# Substitutions in a minibinder for a manganese transport regulator

The target is the manganese transport regulator of Candidatus Bathyarchaeota archaeon.

Target sequence: MKISPAIEEFLEAIYKLQKDEGCAKTTQLAKLLNVALGTVTNTVEKLERLNLIVHIAYKGVKLTKKGEALALSIIRRHRLSERLLADFLCVEWDEVHEKACLIEHGISDEVASLIEKKLNYPKTCPHGNPIPTQDGHIEEEKELILLTKLKPQEKFTIIKITEEKSELLKYLKKHNLTPGSAAEVVSLHPLNDSILVNVNDEPCCLTQQAASRIWVKKL

Starting binder sequence: HEEDEEEEIERERQRQILRLLRQLTKVLGLDNADDDPDDDPDDDLPSSPNGRRMWEILRLLADILEIEDEAVIRRLFRIYLRERRARQ

The two are predicted to dock like this:
Amino acid sequence: MKISPAIEEFLEAIYKLQKDEGCAKTTQLAKLLNVALGTVTNTVEKLERLNLIVHIAYKGVKLTKKGEALALSIIRRHRLSERLLADFLCVEWDEVHEKACLIEHGISDEVASLIEKKLNYPKTCPHGNPIPTQDGHIEEEKELILLTKLKPQEKFTIIKITEEKSELLKYLKKHNLTPGSAAEVVSLHPLNDSILVNVNDEPCCLTQQAASRIWVKKL
Amino acid sequence: HEEDEEEEIERERQRQILRLLRQLTKVLGLDNADDDPDDDPDDDLPSSPNGRRMWEILRLLADILEIEDEAVIRRLFRIYLRERRARQ
């Protein structure tokens, strides 16, 4: 089945919103993809005719099994592209997502598998997110929790970061809040909606929004 | 007939390598003609910094896609350079 790059981006976006919130609302898709709501409505109707999504009354849309398989194939190409860019082409950690978005649609499943082989079968992208297997399976790390769920004095290791916007990634890189880094929650401040952490004895303040994109494992 | 299928797979890989080279050079900012002297597509190796980087990327892609024939790799680079020149 030949799917346009625009359709591929919709499938990927629905997958990500569905994982976060159970379904993807059309207003969320319009915001995430930066397109008019009418474009989302037209595309959703096309995806439904292709049996790639279903409507859930009053909640939004969800992927079918067929739609999920396509979305995972696209995510696999994306995350392998990030590895290629980071590991062989020296693209900065905070820039790989944006550049991968530009090349992933031109990568066939065969080329993705050849990239995977050359990279010695990486399990995660540079931001710690799992790379789907060729048969559409994702191996999730067990016992992951959101940084927002930790209490003061709890120590943790960063496992994956689901935010892909360059501005937040640049901030996290500057403060050594990257996959594999160890840190400790210092305080939670509900009135200013912030979380203070220590990384290598250096304090770093994170908004609730930023922390909700950081998945950790307790030490 | 198995040789025919193998030749078609090889030709498809060559098309994919050119597509990916175009995408990577654009994403990495290497196809800006204003910053490079023109490399002669008839010469053996590129002389400009961006040309050398594009050649390095092509060789990486050839290694990944299992294209080993040096003459094929050089021909692909010449095709890319001629395409780039035509876009200017």
């Amino acid at each position: 089945m030949k799917i346009s790059p625009a359709i591929e981006e919709f499938l990927e976006a629905i997958y990500k919103l569905q994982k976060d919130e159970g379904c993807a609302k059309t207003t969320q898709l319009a915001k995430l993809l930066n397109v008019a709501l009418g474009t989302v409505t037209n595309t959703v109707e096309k995806l439904e005719r292709l049996n790639l999504i279903v409507h859930i009354a009053y909640k939004g849309v969800k992927l079918t099994k067929k739609g999920e398989a396509l979305a995972l194939s696209i995510i696999r190409r994306h995350r392998l592209s990030e590895r290629l860019l980071a590991d062989f082409l020296c693209v900065e950690w905070d820039e790989v997502h944006e550049k991968a978005c530009l090349i992933e649609h031109g990568i066939s499943d065969e080329v993705a598998s050849l990239i995977e082989k050359k990279l010695n079968y990486p399990k995660t992208c540079p931001h710690g997110n799992p790379i789907p297997t060729q048969d559409g399976h994702i191996e999730e790390e067990k016992e992951l929790i959101l940084l927002t769920k930790l209490k003061p004095q709890e120590k943790f290791t960063i496992i994956k970061i689901t935010e892909e916007k360059s501005e937040l990634l640049k901030y996290l890189k500057k403060h050594n809040l990257t996959p594999g880094s160890a840190a400790e929650v210092v305080s939670l401040h509900p009135l200013n909606d912030s979380i203070l952490v220590n990384v290598n004895d250096e304090p770093c303040c994170l908004t609730q929004q930023a922390a909700s994109r950081i998945w950790v494992k307790k030490l | 007939h198995e040789e025919d299928e193998e030749e078609e797979i090889e030709r498809e890989r060559q098309r994919q390598i050119l597509r990916l080279l175009r995408q990577l050079t654009k994403v990495l900012g290497l196809d800006n003609a204003d910053d490079d002297p023109d490399d002669d597509p008839d010469d053996d190796l590129p002389s400009s910094p961006n040309g050398r980087r594009m050649w390095e990327i092509l060789r990486l892609l050839a290694d990944i896609l299992e294209i080993e024939d040096e003459a094929v790799i050089r021909r692909l680079f010449r095709i890319y350079l001629r395409e780039r020149r035509a876009r200017q």

All structures and all gains or losses in binding are computed predictions, unchecked by experiment.

## Variant 1

On the binder's second helix, Arg53 hydrogen-bonds to the backbone of target Leu89, which Ile57 grazes. In the following loop, Glu66 forms a salt bridge with target Lys117. What happens with asparagine in place of Arg53, valine in place of Ile57 and arginine in place of Glu66?

Prediction: The variant is predicted to bind far worse, so the starting design remains the current lead. It cannot be placed reliably on the target, leaving its contacts unknown. Asparagine may be too short to reach the target's backbone, though the substitutions cannot be judged separately here.

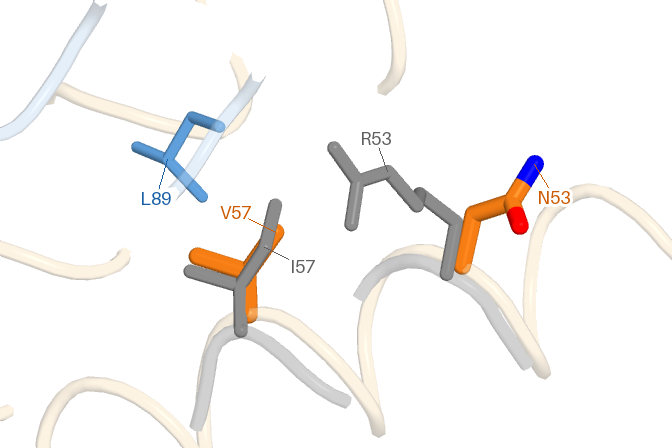
Asparagine in place of Arg53 and valine in place of Ile57, overlaid on the earlier design's pose, with old side chains gray, new ones orange and target Leu89 blue. The close-ups each come from a single predicted structure, whose polar contacts are dashed; the description keeps to bonds found in a majority of the models.

## Variant 2

Gln23, on the binder's first helix, rests against target Ile103. Leu60, on the second, meets target Phe88 and Leu89, and Glu66 pairs with target Lys117. What follows from asparagine in place of Gln23, tyrosine in place of Leu60 and glutamine in place of Glu66?

Prediction: Modelled binding is about the same, and the current lead stays. Asn23 still meets target Ile103, Tyr60 keeps target Leu89 but loses Phe88, and Gln66 only brushes target Leu114 and Lys117. The salt bridge seems dispensable, unless another substitution compensates.

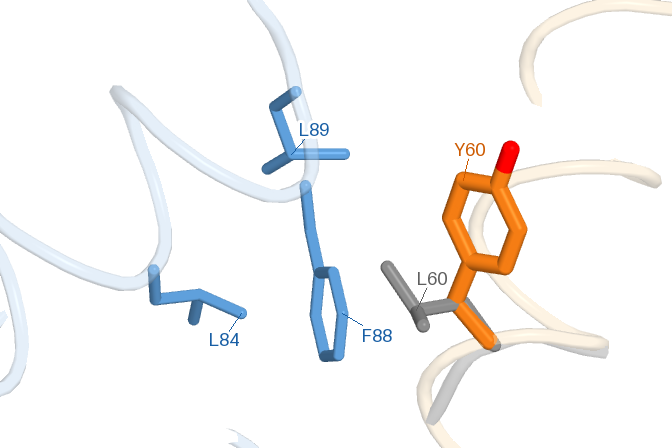
Tyrosine in place of Leu60, with target Leu84, Phe88 and Leu89.

## Variant 3

Binder Gln16, on the first helix, lies against target Val111. Asp63, on the second, forms a salt bridge with target Lys118, as Glu66 does with target Lys117. How does the binder fare with serine in place of Gln16, tryptophan in place of Asp63 and phenylalanine in place of Glu66?

Prediction: The set is predicted to be harmless but no real help, and is not kept. Trp63 meets target Phe88 and Lys118, with a backbone hydrogen bond to the latter. Phe66 covers target Leu114, Lys117 and Lys118, binder Leu65 gains target Leu114, and Ser16 hardly reaches target Val111. The added packing may merely offset the lost interactions.

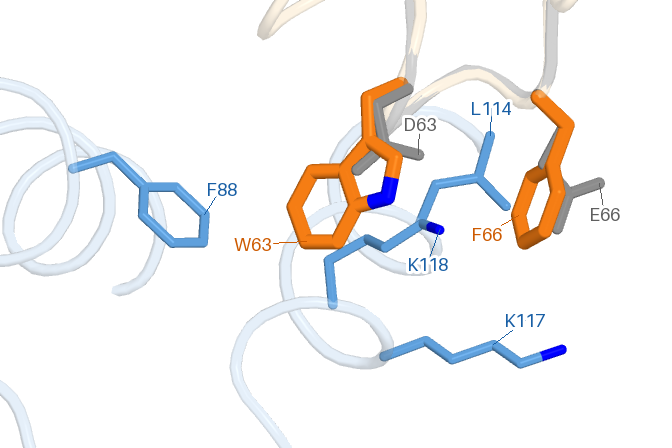
Phenylalanine in place of Glu66 and tryptophan in place of Asp63, with target Phe88, Leu114, Lys117 and Lys118.

## Variant 4

Ala33 sits in a binder loop and has no lasting contact with the target. What does proline in place of Ala33 do?

Prediction: By the model, the variant is about as likely to bind as the current lead, which stays. Pro33 is also off the interface. Proline restricts the backbone, but any stiffening here appears to matter little.

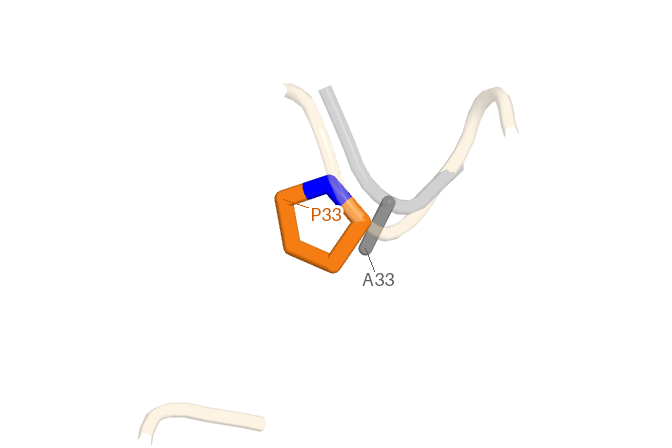
Proline in place of Ala33, with no target residue near enough to draw.

## Variant 5

Asp4, early in the binder's first helix, does not engage the target. Does serine in place of Asp4 change anything?

Prediction: Computed binding hardly moves, and the substitution is dropped. Ser4 makes no steady contact either, so the negative charge here is probably unimportant to the interface.

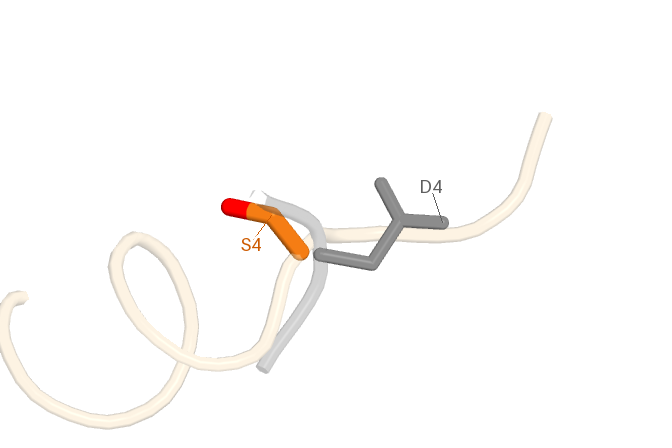
Serine in place of Asp4, with no target residue in range.

## Variant 6

On the binder's first helix, Ile9 grazes target Glu110 and Leu20 packs against target Ile107. Binder Leu60 meets target Phe88 and Leu89. What comes of leucine in place of Ile9, alanine in place of Leu20 and phenylalanine in place of Leu60?

Prediction: The combination is predicted to be very harmful and is discarded. No dependable bound structure emerges, so any explanation is tentative. Alanine could leave a gap beside target Ile107, whereas an aromatic ring at binder position 60 is tolerated in variant 2. That casts suspicion on the loss of Leu20 without isolating it.

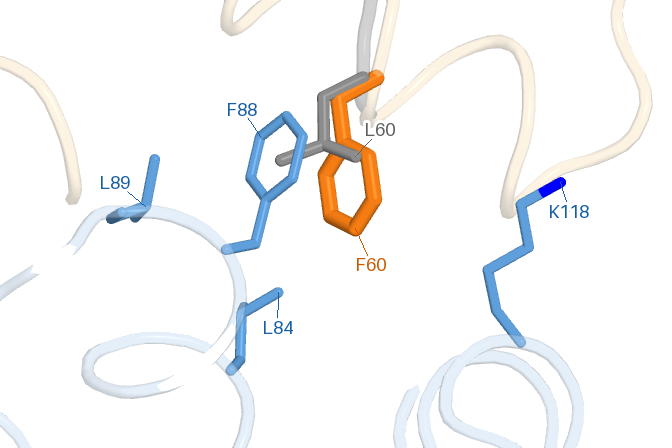
Phenylalanine in place of Leu60, with target Leu84, Phe88, Leu89 and Lys118.

## Variant 7

Arg19, on the binder's first helix, lies against target Gly106. What is the effect of histidine in place of Arg19?

Prediction: The variant is predicted to bind about equally well, and the current lead is unchanged. His19 also lies against target Gly106, suggesting that its ring can stand in for the longer arginine.

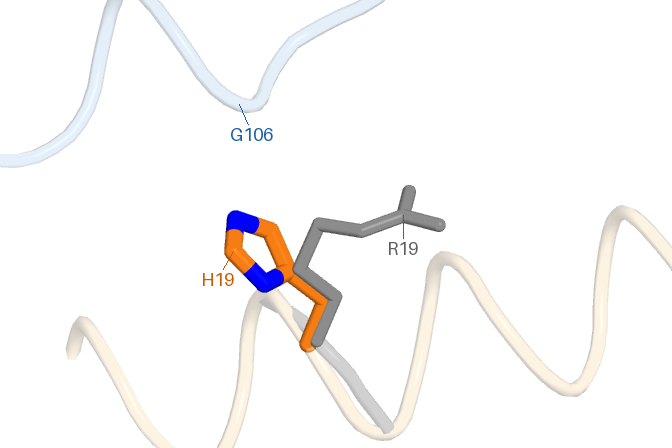
Histidine in place of Arg19, with target Gly106.

## Variant 8

On the binder's first helix, Lys26 has no steady partner, while Val27 touches target Lys99, Leu102 and Ile103 and makes a backbone hydrogen bond to that lysine. Leu65, on the second helix, meets target Val111. What about arginine in place of Lys26, alanine in place of Val27 and phenylalanine in place of Leu65?

Prediction: This variant is predicted to bind better and becomes the current lead. Phe65 spans target Val111 and Leu114. Ala27 keeps the hydrogen bond but packs only against target Leu102, Arg26 stays free, and binder Gln16 loosens from target Val111. The ring's wider hydrophobic coverage is a plausible cause, although no substitution here is tested alone.

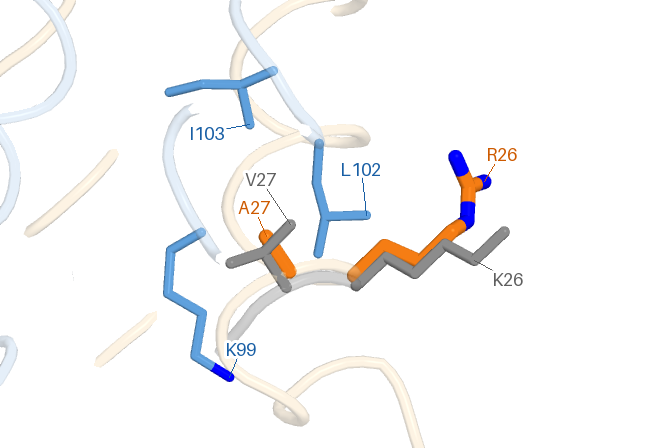
Alanine in place of Val27 and arginine in place of Lys26, with target Lys99, Leu102 and Ile103.

## Variant 9

The binder's polar Gln23 rests against the target's nonpolar Ile103. How does leucine in place of Gln23 compare?

Prediction: The substitution is predicted to be helpful and joins the current lead. Leu23 keeps target Ile103 and also reaches target Gly106. As the only change, it earns the credit. Leucine probably suits this spot because it covers the isoleucine and the surface exposed at glycine without burying an amide that needs hydrogen-bond partners.

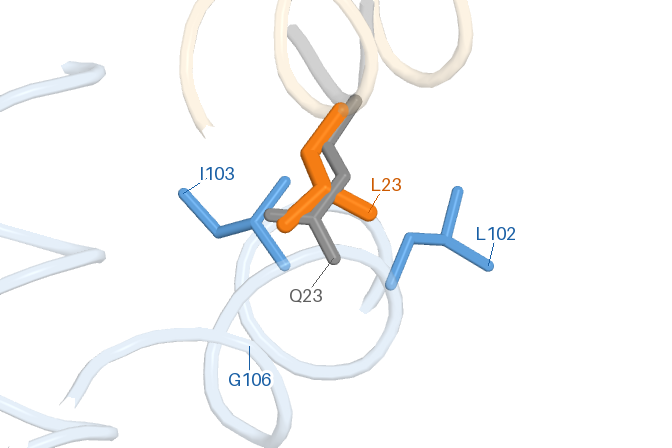
Leucine in place of Gln23, with target Leu102, Ile103 and Gly106.

## Variant 10

Binder Glu12, on the first helix, and Glu68, in a loop, lack steady target contacts, while Arg19 touches target Gly106. What results from arginine in place of Glu12, histidine in place of Arg19 and proline in place of Glu68?

Prediction: By the model, this variant is less likely to bind, so it is set aside. Arg12 gains a salt bridge with target Glu110, His19 keeps target Gly106, and Pro68 has no partner. These contacts do not explain the decline. Proline might distort the loop, but it is not tested alone.

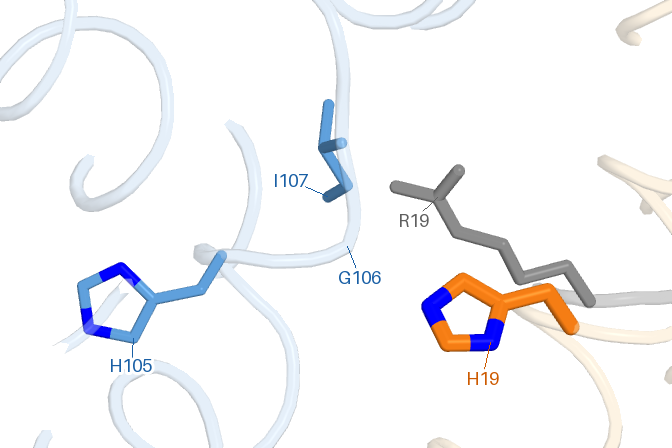
Histidine in place of Arg19, with target His105, Gly106 and Ile107.

## Variant 11

In the current lead, Arg19 meets target Gly106, Arg53 hydrogen-bonds to the backbone of target Leu89, and Phe65 covers target Val111 and Leu114. What happens with aspartate in place of Arg19, leucine in place of Arg53 and methionine in place of Phe65?

Prediction: Worse binding is predicted, and the current lead stands. Asp19 and Leu53 lose their hold on the target, and Met65 retains only target Val111. Binder Arg13 gains a salt bridge with target Glu110, and Gln16 a hydrogen bond to target Ser108, apparently without making up the difference. Any of the losses could matter; leucine's side chain, for instance, cannot donate the hydrogen bond that arginine's can.

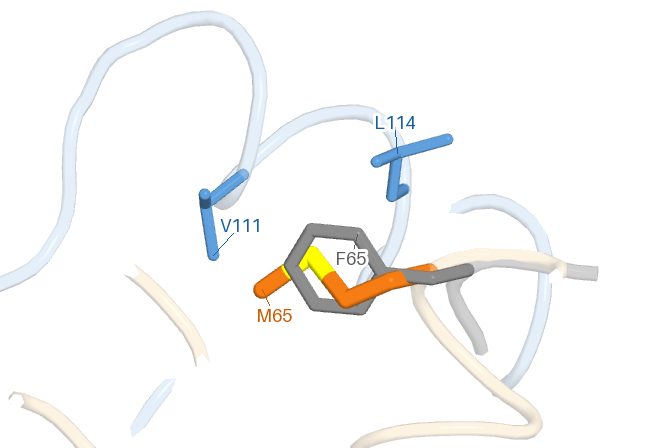
Methionine in place of Phe65, with target Val111 and Leu114.

## Variant 12

Binder Gln16 now only skims target Ser108 and Val111. Arg19 touches target Gly106, and Phe65 spans target Val111 and Leu114. How does the design respond to valine in place of Gln16, lysine in place of Arg19 and tyrosine in place of Phe65?

Prediction: Together they are predicted to be harmful, and none is kept. Val16 and Lys19 merely graze target Val111 and Gly106 respectively, and Tyr65 holds only target Leu114. Binder Leu20 shifts from target Ile107 to Val111, and binder Ile64 loses target Ile115. Tyrosine's hydroxyl may fit this hydrophobic patch poorly, though the other substitutions could also unsettle the packing.

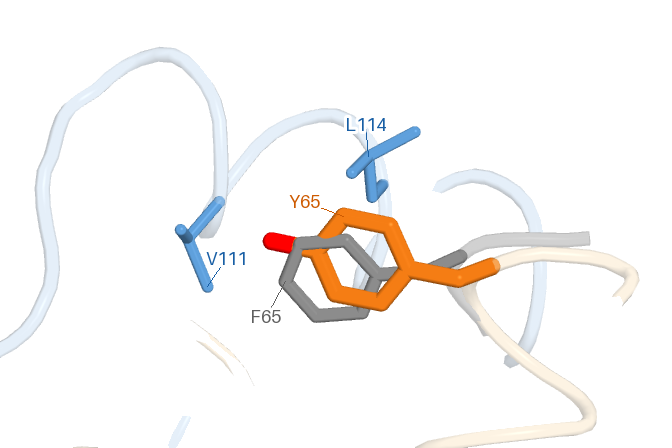
Tyrosine in place of Phe65, with target Val111 and Leu114.

## Variant 13

On the binder's first helix, Ile17 and Leu21 make no lasting target contact, and Arg19 rests on target Gly106. What follows from alanine in place of Ile17, histidine in place of Arg19 and methionine in place of Leu21?

Prediction: The model finds this variant more likely to bind, making it the current lead. His19 hydrogen-bonds to the backbone of target Gly106, and binder Asp63 adds packing against target Lys118. Ala17 and Met21 remain off the interface. Histidine alone changes little in variant 7, so its new neighbours may help by adjusting how the helix sits.

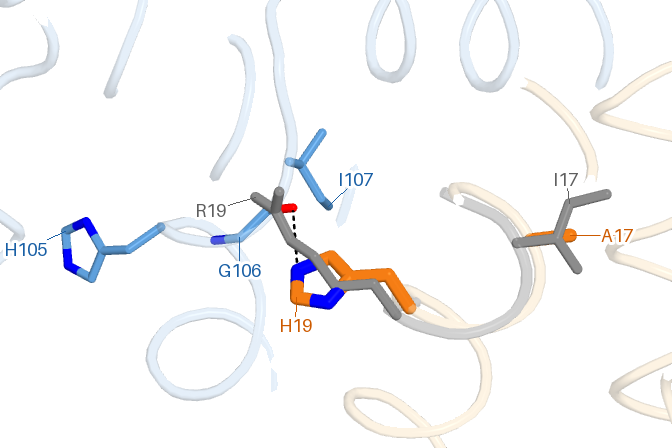
Histidine in place of Arg19 and alanine in place of Ile17, with target His105, Gly106 and Ile107.

## Variant 14

Leu18, on the binder's first helix, has no regular partner on the target. What does valine in place of Leu18 do?

Prediction: Expected binding is about level, so Leu18 stays. Val18 likewise finds no partner. Valine generally favors helices less than leucine does, but this site seems to tolerate it.

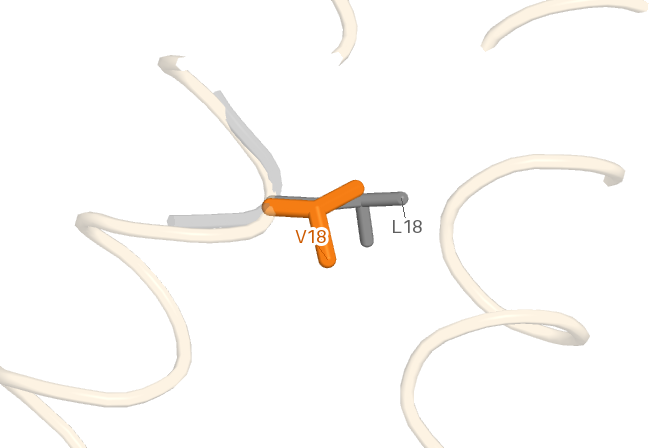
Valine in place of Leu18, with no target residue close enough to show.

## Variant 15

The binder's loop residue Glu66 forms a salt bridge with target Lys117. What is the effect of reversing the charge, with arginine in place of Glu66?

Prediction: The reversal is predicted to be roughly harmless, but is not adopted. Arg66 puts its positive charge near that of target Lys117, and binder Ile64 loses target Ile115. Water may screen these charges, weakening attraction and repulsion alike. This also hints that the large predicted loss in variant 1 involves its other substitutions.

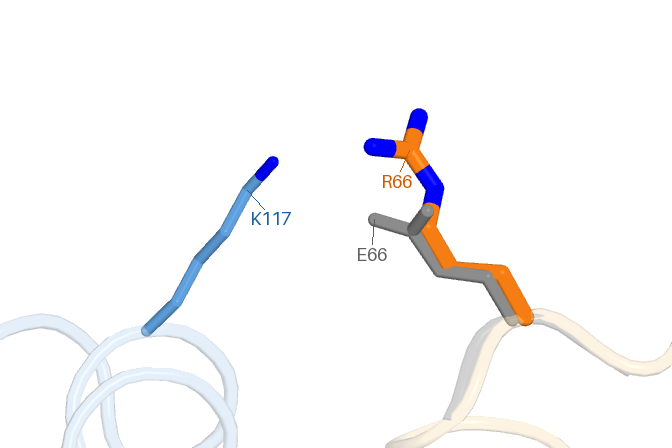
Arginine in place of Glu66, with target Lys117.

## Variant 16

Binder Asp4 and Glu12, on the first helix, and Asp31, in a loop, all lack steady target contacts. What comes of serine in place of Asp4, arginine in place of Glu12 and alanine in place of Asp31?

Prediction: The variant is predicted to bind much like the current lead, which is retained. Arg12 pairs with target Glu110, while Ser4 and Ala31 stay unengaged. The new pair and the reduced negative charge seem to have little net effect.

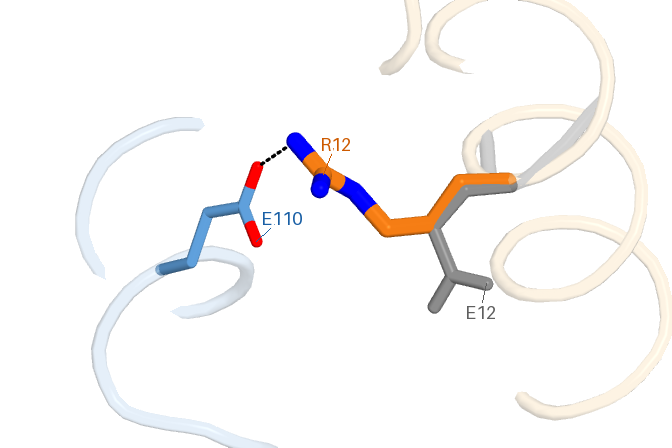
Arginine in place of Glu12, with target Glu110.

## Variant 17

Binder Glu12 has no stable contact with the target. What does arginine in place of Glu12 do alone?

Prediction: Modelled binding is essentially unchanged, and the substitution is not kept. Arg12 again forms a salt bridge with target Glu110. Its attraction may only just repay the cost of shedding water and immobilizing a flexible side chain.

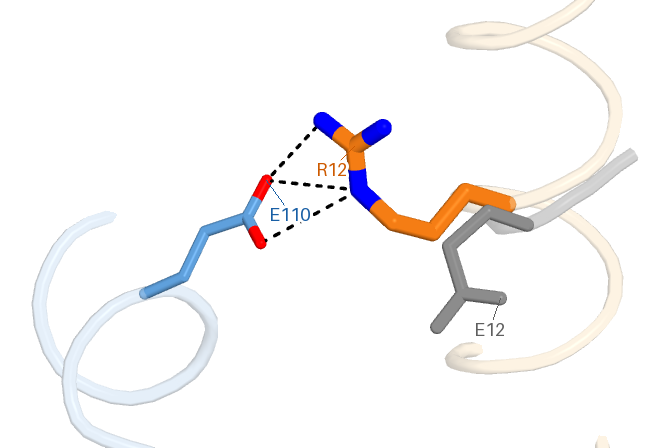
Arginine in place of Glu12, shown beside target Glu110.

## The resulting design

The best design overall is variant 13, which also carries the substitutions of variants 8 and 9. It is predicted to bind far better than the starting design, with a confidently modelled interface.

Final binder sequence: HEEDEEEEIERERQRQALHLMRLLTRALGLDNADDDPDDDPDDDLPSSPNGRRMWEILRLLADIFEIEDEAVIRRLFRIYLRERRARQ

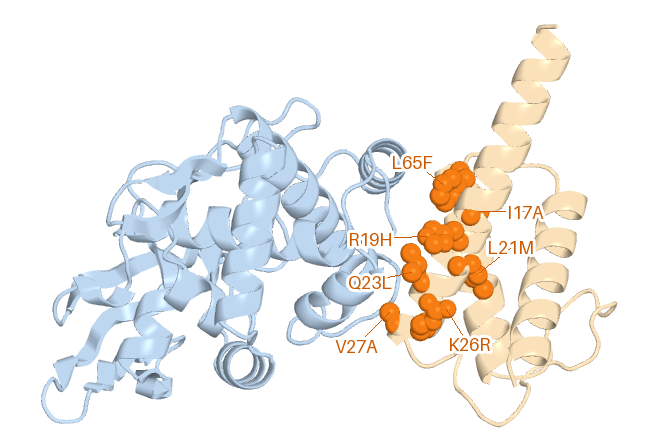
The whole final complex, with the target pale blue, the binder pale orange and side chains that differ from the start as orange spheres.

## What this target wants from a binder

The predictions favor a largely hydrophobic face built from two helices. On the first, Leu20 meets target Ile107, Leu23 covers target Ile103 and Gly106, and Leu24 touches target Leu89 and Ile103. Leucine at position 23 is the only individually isolated gain. Alanine appears sufficient at position 27, where the hydrogen bond to target Lys99 survives the smaller side chain.

On the second helix, Leu60 meets target Phe88, Leu89 and Lys118, while Ile64, never varied, meets target Leu114, Ile115 and Lys118. Phenylalanine is favored at position 65, spanning target Val111 and Leu114.

The favored polar contacts include hydrogen bonds to the target's backbone, from binder His19 to Gly106 and from binder Arg53 to Leu89. Histidine is part of a predicted gain only alongside binder Ala17 and Met21. Salt bridges from binder positions 12, 63 and 66 seem to offer little advantage.

The predictions argue against shrinking binder Leu20, replacing Arg53 with a shorter residue, or exchanging Phe65 for methionine or tyrosine. Aspartate or lysine at position 19 and proline at 68 are also suspect. Each of these cautions is an inference from variants with several substitutions.